Shaping a nanobody against cold shock protein A

The target is probable cold shock protein A, from a family of small proteins that bind nucleic acids. The site is mostly loops, with aromatic side chains set among charged ones.

Target sequence: MAQGTVKWFNAEKGFGFIAPEDGSADVFVHYSEIQGNGFRTLEENQRVEFEVGEGAKGPQAQQVHAL

Starting nanobody: QVQLVESGGGLVQAGDSLRLACAASGITNIRVIMGWFRQAPGKEREYIARISNSTGSTYYADSVKGRYTISRDNAKNTAYLQMNSLKPEDTANYYCAALVLPDRGSGRRRPVYWGQGTQVTVSS

Folding the sequences together gives this model.
């Protein structure tokens, strides 16, 4: 599991980007990967835990948990 | 202050339809996403549908896609959930929720307001 900070997330469109704490490239996040029993959204500057996986359009965050 | 009141729940038979309503107050001129959640006994709350008040964009969980339709009436600040082809598995307490969207880039949190829930029971 990697950690990072939400760079931005568009709640209406359901996607955004995470800046990993290790300084690697920003990682795409789709709302379907956000875990929990809420609206499946993230807030700007929210700390998150996630896995990096391969999506249809390249690398994306998976199993995203807000910290 | 945002307040949400659900209505329209009840006892129906499998195959029936129900229409839930969520009347919201305190959302005039506020960007919100109105959503529906459900929680069956012993299960985690499930996010099932939502609609944006400003863009009209929608989302449906796979468990209800094709059977449920979310809509809204901006003049009444009300979101509706039309539930068709109901199954016993749809038995749950249904909650309306509102996610407030502050100005983009503000860094402000997105508060969530919840209704009290309305029970839907589908018998076989």
């Amino acid at each position: 599991m990697a950690q990072g900070t939400v760079k931005w997330f568009n709640a209406e469109k359901g996607f955004g980007f995470i800046a990993p704490e290790d300084g690697s490239a920003d990682v795409f996040v789709h709302y379907s990967e956000i875990q929990g029993n809420g609206f499946r959204t993230l807030e700007e500057n929210q700390r998150v835990e996630f896995e990096v996986g391969e999506g249809a359009k390249g690398p994306q965050a998976q199993q995203v948990h807000a910290l | 202050q945002v307040q949400l009141v659900e209505s329209g729940g009840g006892l129906v038979q499998a195959g029936d339809s129900l229409r839930l309503a969520c009347a919201a107050s305190g959302i005039t001129n506020i960007r919100v996403i109105m959503g529906w959640f459900r929680q069956a006994p012993g299960k985690e709350r499930e996010y099932i549908a939502r609609i944006s008040n400003s863009t009209g964009s929608t989302y449906y969980a796979d468990s209800v896609k094709g059977r449920y339709t979310i809509s809204r009436d901006n003049a009444k600040n009300t979101a509706y959930l039309q539930m068709n082809s109901l199954k016993p598995e749809d038995t749950a307490n249904y909650y309306c929720a509102a996610l407030v969207l502050p100005d983009r880039g503000s860094g402000r949190r997105r508060p969530v307001y919840w209704g009290q829930g309305t029970q839907v029971t589908v018998s076989s």

Every structure and binding outcome here is computed, and none is measured. Numbering is sequential along each chain, with no antibody scheme.

At the start, the nanobody's Ile33, Phe37, Tyr47, Ala97, Leu99 and Val112 surround target Phe39. CDR1 and CDR2 converge on target Glu12, while CDR3 reaches target Glu43. Each step mutates the parent, the best nanobody so far.

Where does the L101R and S106N variant land relative to the parent? Below it, in the prediction. In CDR3, Leu101 rests against target Glu12 and Ser106 grazes target Glu44. Arginine might seem suited to this acidic neighborhood, but the variant has no reliable pose to show what it does.

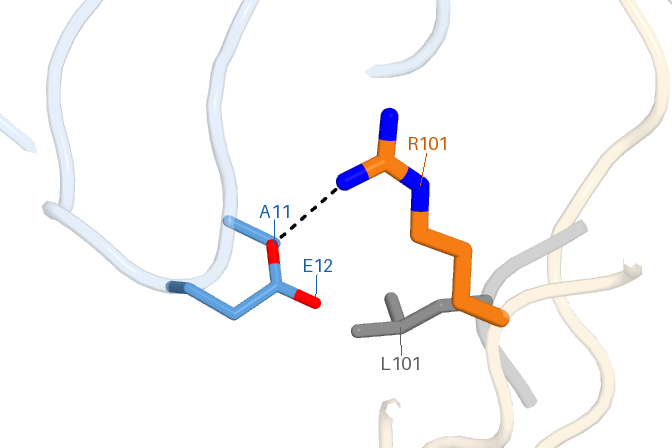
L101R beside target Ala11 and Glu12, with the old side chain gray, the new one orange and target residues blue. In every panel, a dashed line is a polar contact in that particular model; the discussion ignores those that don't recur across predictions.

Do Y59F and L101Y compromise recognition of the target? Yes, predicted recognition suffers. CDR2's Tyr59, which lies against target Tyr31, loses its hydroxyl, while a bulky ring replaces the leucine beside target Glu12. The pose becomes uncertain, and either mutation could be responsible.

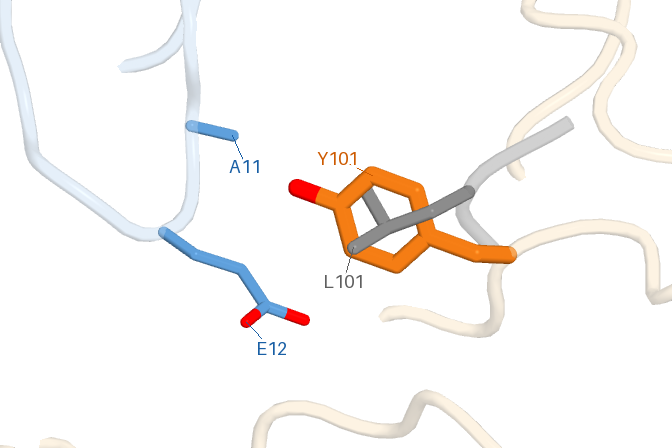
L101Y with target Ala11 and Glu12.

Is the S54T variant worse at binding than the parent? No, they are predicted to be comparable. Both side chains offer target Glu12 a hydrogen bond from CDR2, and the extra methyl appears to add little. The parent stays.

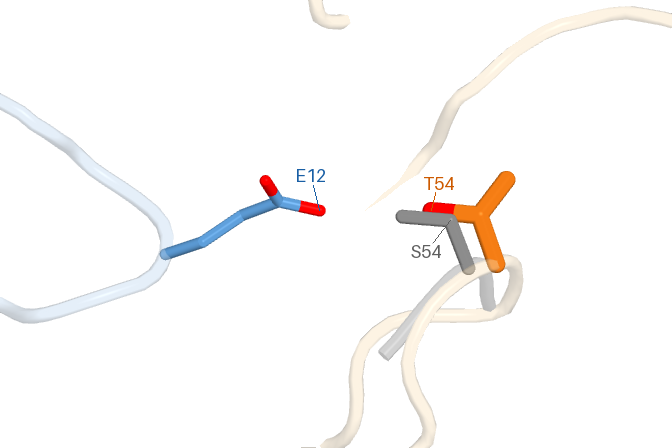
S54T beside target Glu12.

How do T55N and A97I alter the interaction? They diminish it in the model, leaving no dependable pose. Thr55 in CDR2 only brushes target Glu12, whereas Ala97 in CDR3 sits against target Phe39. Isoleucine may crowd that ring, though this step cannot separate the mutations.

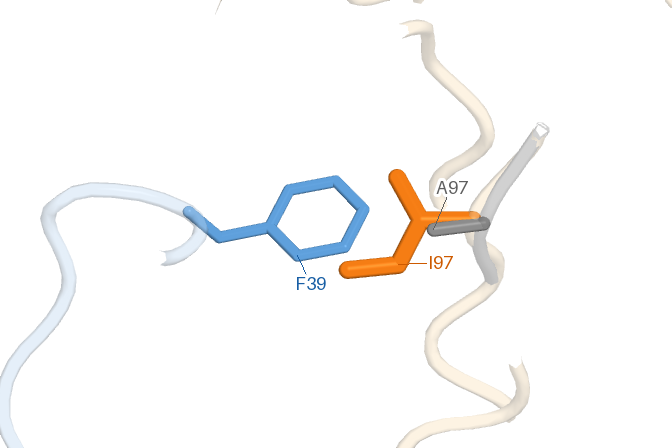
A97I at target Phe39, with the variant laid onto the earlier design's pose.

Is the effect of I33V and G107R on affinity positive, negative or null? Negative, as computed, and the placement is unclear. CDR1's Ile33 contacts target Ala11, Glu12 and Phe39, and valine may fill that space less well. Replacing Gly107, which skims target Glu44, could also restrict CDR3.

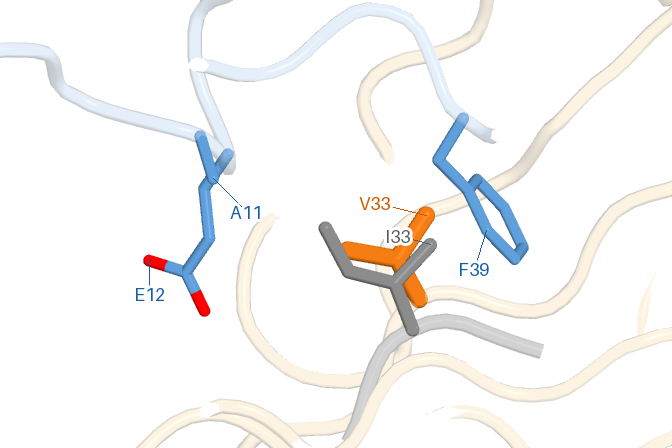
I33V among target Ala11, Glu12 and Phe39.

Where do S54R and T55I place the design? Above the parent in predicted binding, so both carry forward. Arg54 trades a hydrogen bond for packing and a salt bridge with target Glu12. Ile55 turns a glancing contact into packing against target Glu12 and Lys13. These gains seem to outweigh losses elsewhere, including binder Arg109's salt bridge to target Glu43.

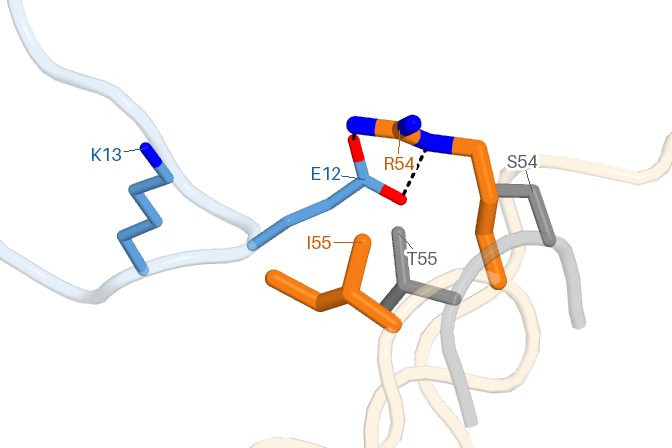
S54R and T55I with target Glu12 and Lys13.

Do Y59D and R110N compromise recognition? No, modelled recognition improves, and both are kept. Asp59 still lies against target Tyr31, now hydrogen bonds to it, and pairs its negative charge with target Arg40. In CDR3, Asn110 gives up arginine's hydrogen bond to the backbone of target Leu42, but stays against target Glu43 and bonds to it through its own backbone.

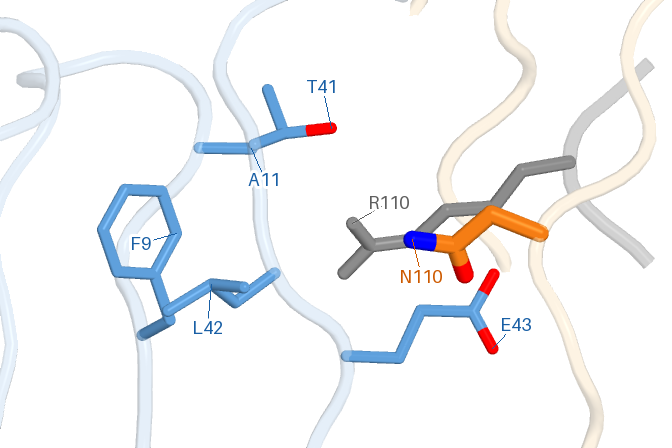
R110N with target Phe9, Ala11, Thr41, Leu42 and Glu43.

Is the R54I variant worse at binding? Yes, it is predicted to be worse. Arginine's packing and salt bridge with target Glu12 give way to a faint touch. This lone mutation suggests that reach and positive charge matter here.

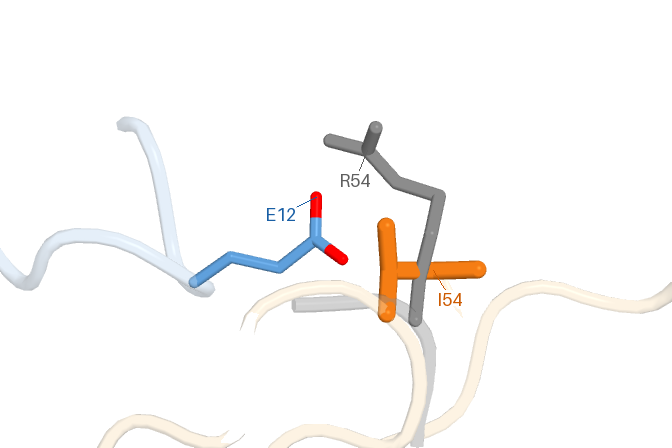
R54I beside target Glu12.

What do I33E and V112T do to the interaction? They sharply weaken it in the prediction, and no trustworthy pose emerges. Ile33 sits against target Ala11 and Phe39, so glutamate would put charge in a nonpolar spot, close to the target's acidic Glu12. Making CDR3's Val112 more polar at the edge of target Phe39 may contribute.

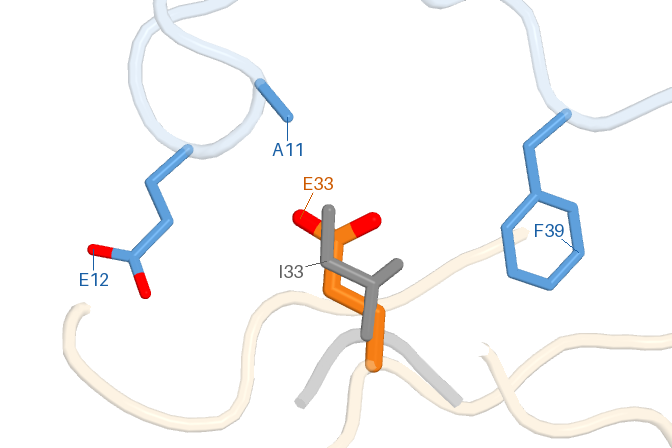
I33E among target Ala11, Glu12 and Phe39.

Is the effect of R54P and L99E positive, negative or null? Strongly negative for predicted affinity. Proline cannot keep the salt bridge to target Glu12, and glutamate puts a charge where CDR3's Leu99 covers target Phe39 and Thr41. Both are plausible costs, though the variant's pose is unresolved.

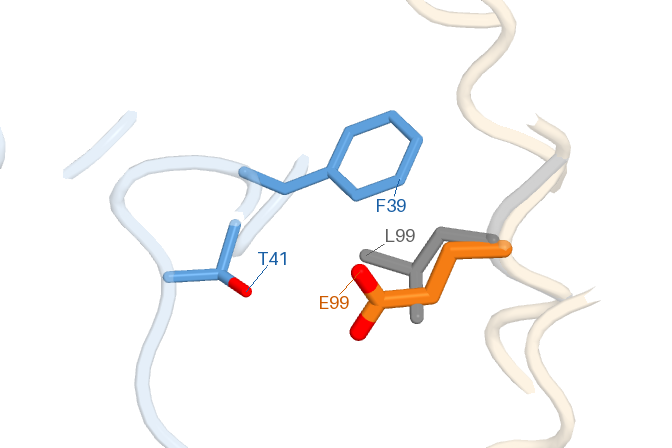
L99E at target Phe39 and Thr41, with the variant laid onto the earlier design's pose.

Where does the I55V and L101S variant land? Far below the parent, by computation. Ile55 leans on target Glu12 and Lys13, and Leu101 on target Ala11 and Glu12. Neither replacement holds a lasting contact, probably because the shorter side chains cannot reach.

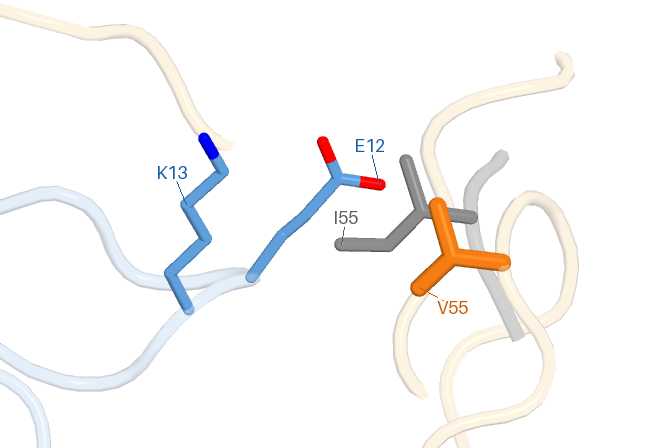
I55V with target Glu12 and Lys13.

Do P102A and R104P compromise recognition? No, it is predicted to improve, and both join the parent. Neither CDR3 position consistently touches the target before or after, so direct contacts do not explain this. Moving the proline may reshape the loop. Elsewhere, binder Tyr60 gains a backbone hydrogen bond to target Arg40, and binder Val112 settles against target Phe39.

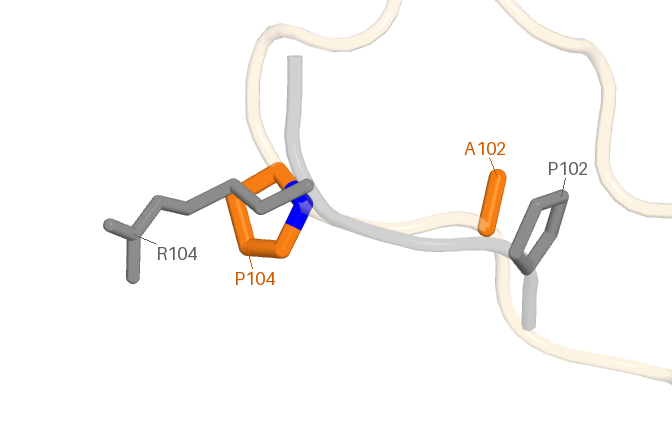
R104P and P102A, with no target residue close enough to draw.

Is the D59Y and N110E variant worse at binding? Yes, far worse in the model. Tyr59 contacts target Lys13, Gly14 and Tyr31 but forfeits the salt bridge to target Arg40. Glu110 brings a like charge near target Glu43, where the binder had packing and a backbone hydrogen bond. Poorer charge matching at both sites is a likely cause.

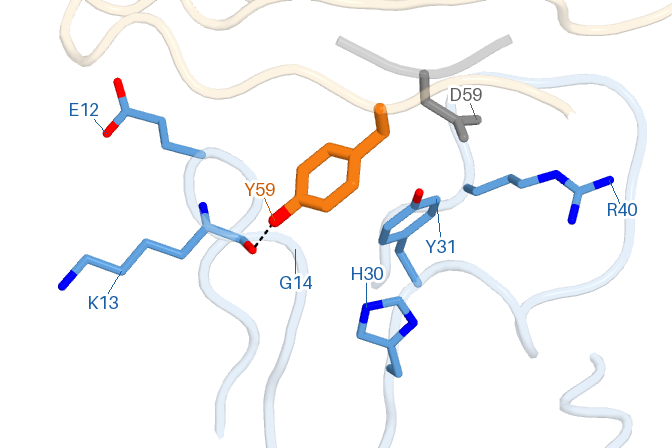
D59Y with target Glu12, Lys13, Gly14, His30, Tyr31 and Arg40.

How does R50S alter the interaction? It enhances the predicted interaction and carries forward. In CDR2, Ser50 keeps contact with target Phe39 but loses arginine's hydrogen bond to the backbone of target Ala11. Binder Ser52 also loses its bond to target Glu12. The contacts do not explain the gain, though a smaller residue might relieve crowding.

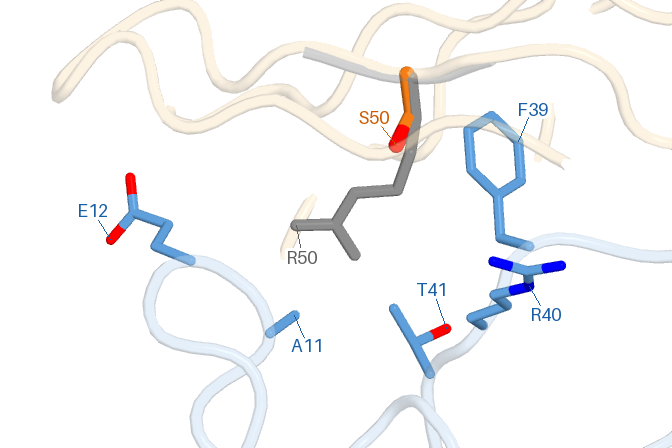
R50S with target Ala11, Glu12, Phe39, Arg40 and Thr41.

Are L101P and R109Y positive, negative or neutral for affinity? Strongly negative, as modelled. Pro101 loses leucine's contacts with target Ala11 and Glu12. Tyr109 merely brushes target Glu43 and Leu67, without arginine's salt bridge to the former. The pose shifts, and CDR3's backbone hydrogen bonds to target Glu43 and Glu44 disappear, suggesting that the loop has lost its anchoring.

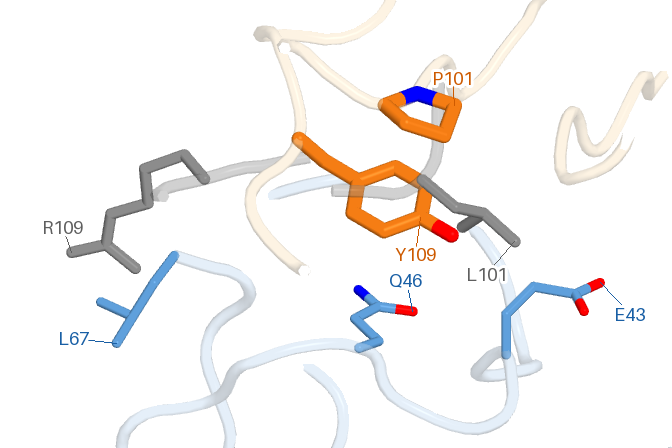
R109Y and L101P with target Glu43, Gln46 and Leu67, the old binder laid onto the new pose.

Where do A97V and G105L leave the design? Far below the parent in the prediction, with no convincing pose. Valine adds bulk where Ala97 meets target Phe39. Gly105 hydrogen bonds through its backbone to target Glu44, and leucine may disfavor the CDR3 shape this requires.

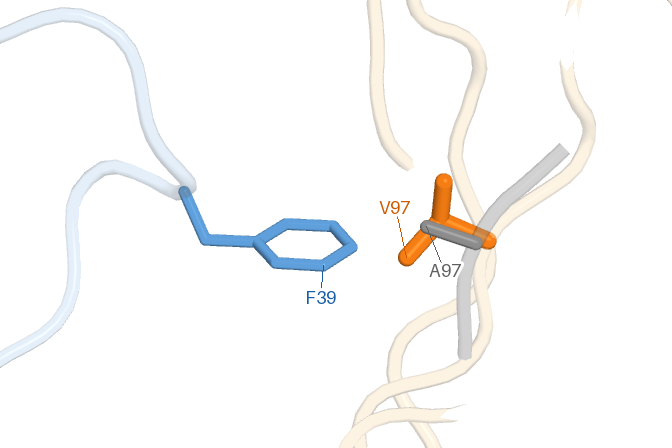
A97V beside target Phe39.

Does S57I compromise recognition? Yes, computed recognition declines. CDR2's Ser57 hydrogen bonds to the backbone of target Glu12, whereas isoleucine only grazes target Glu12 and Lys13. The small hydroxyl appears more useful here than extra nonpolar surface.

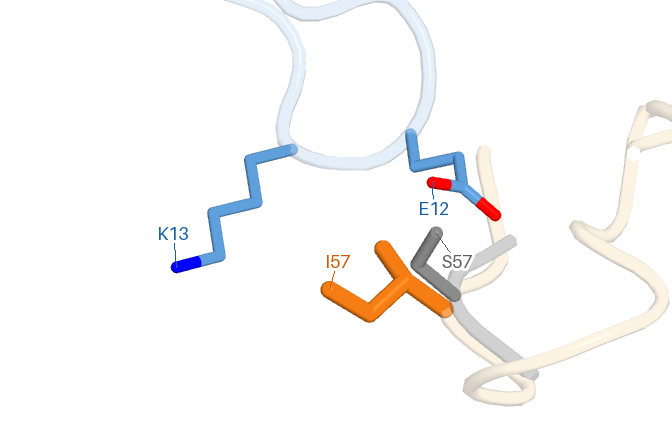
S57I with target Glu12 and Lys13.

The best design carries R50S, S54R, T55I, Y59D, P102A, R104P and R110N. It is predicted to bind far better than the start, and its interface is modelled with confidence.

Final nanobody: QVQLVESGGGLVQAGDSLRLACAASGITNIRVIMGWFRQAPGKEREYIASISNRIGSTDYADSVKGRYTISRDNAKNTAYLQMNSLKPEDTANYYCAALVLADPGSGRRNPVYWGQGTQVTVSS

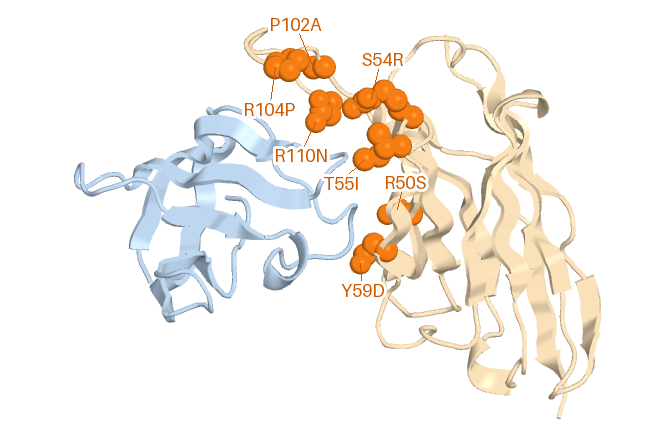
The final complex, with the target pale blue, the binder pale orange and side chains that differ from the start as orange spheres.

The predictions favor a snug, largely nonpolar pocket for target Phe39, built from binder Ile33, Phe37, Ala97, Leu99 and Val112, with serine preferred over arginine at 50. Around target Glu12, they favor a long positive side chain at binder position 54, a hydroxyl at 57, and the nonpolar reach of Ile55 and Leu101. Complementary charges complete the interface: binder Asp59 faces target Arg40, and binder Arg109 faces target Glu43, supported by backbone hydrogen bonds from binder Gly105 and Asn110.

They disfavor acidic residues at binder positions 33, 99 and 110, extra bulk at 97, and the replacements tried for Leu101. Those warnings come from paired mutations, so they are less certain than the preferences isolated at 50, 54 and 57.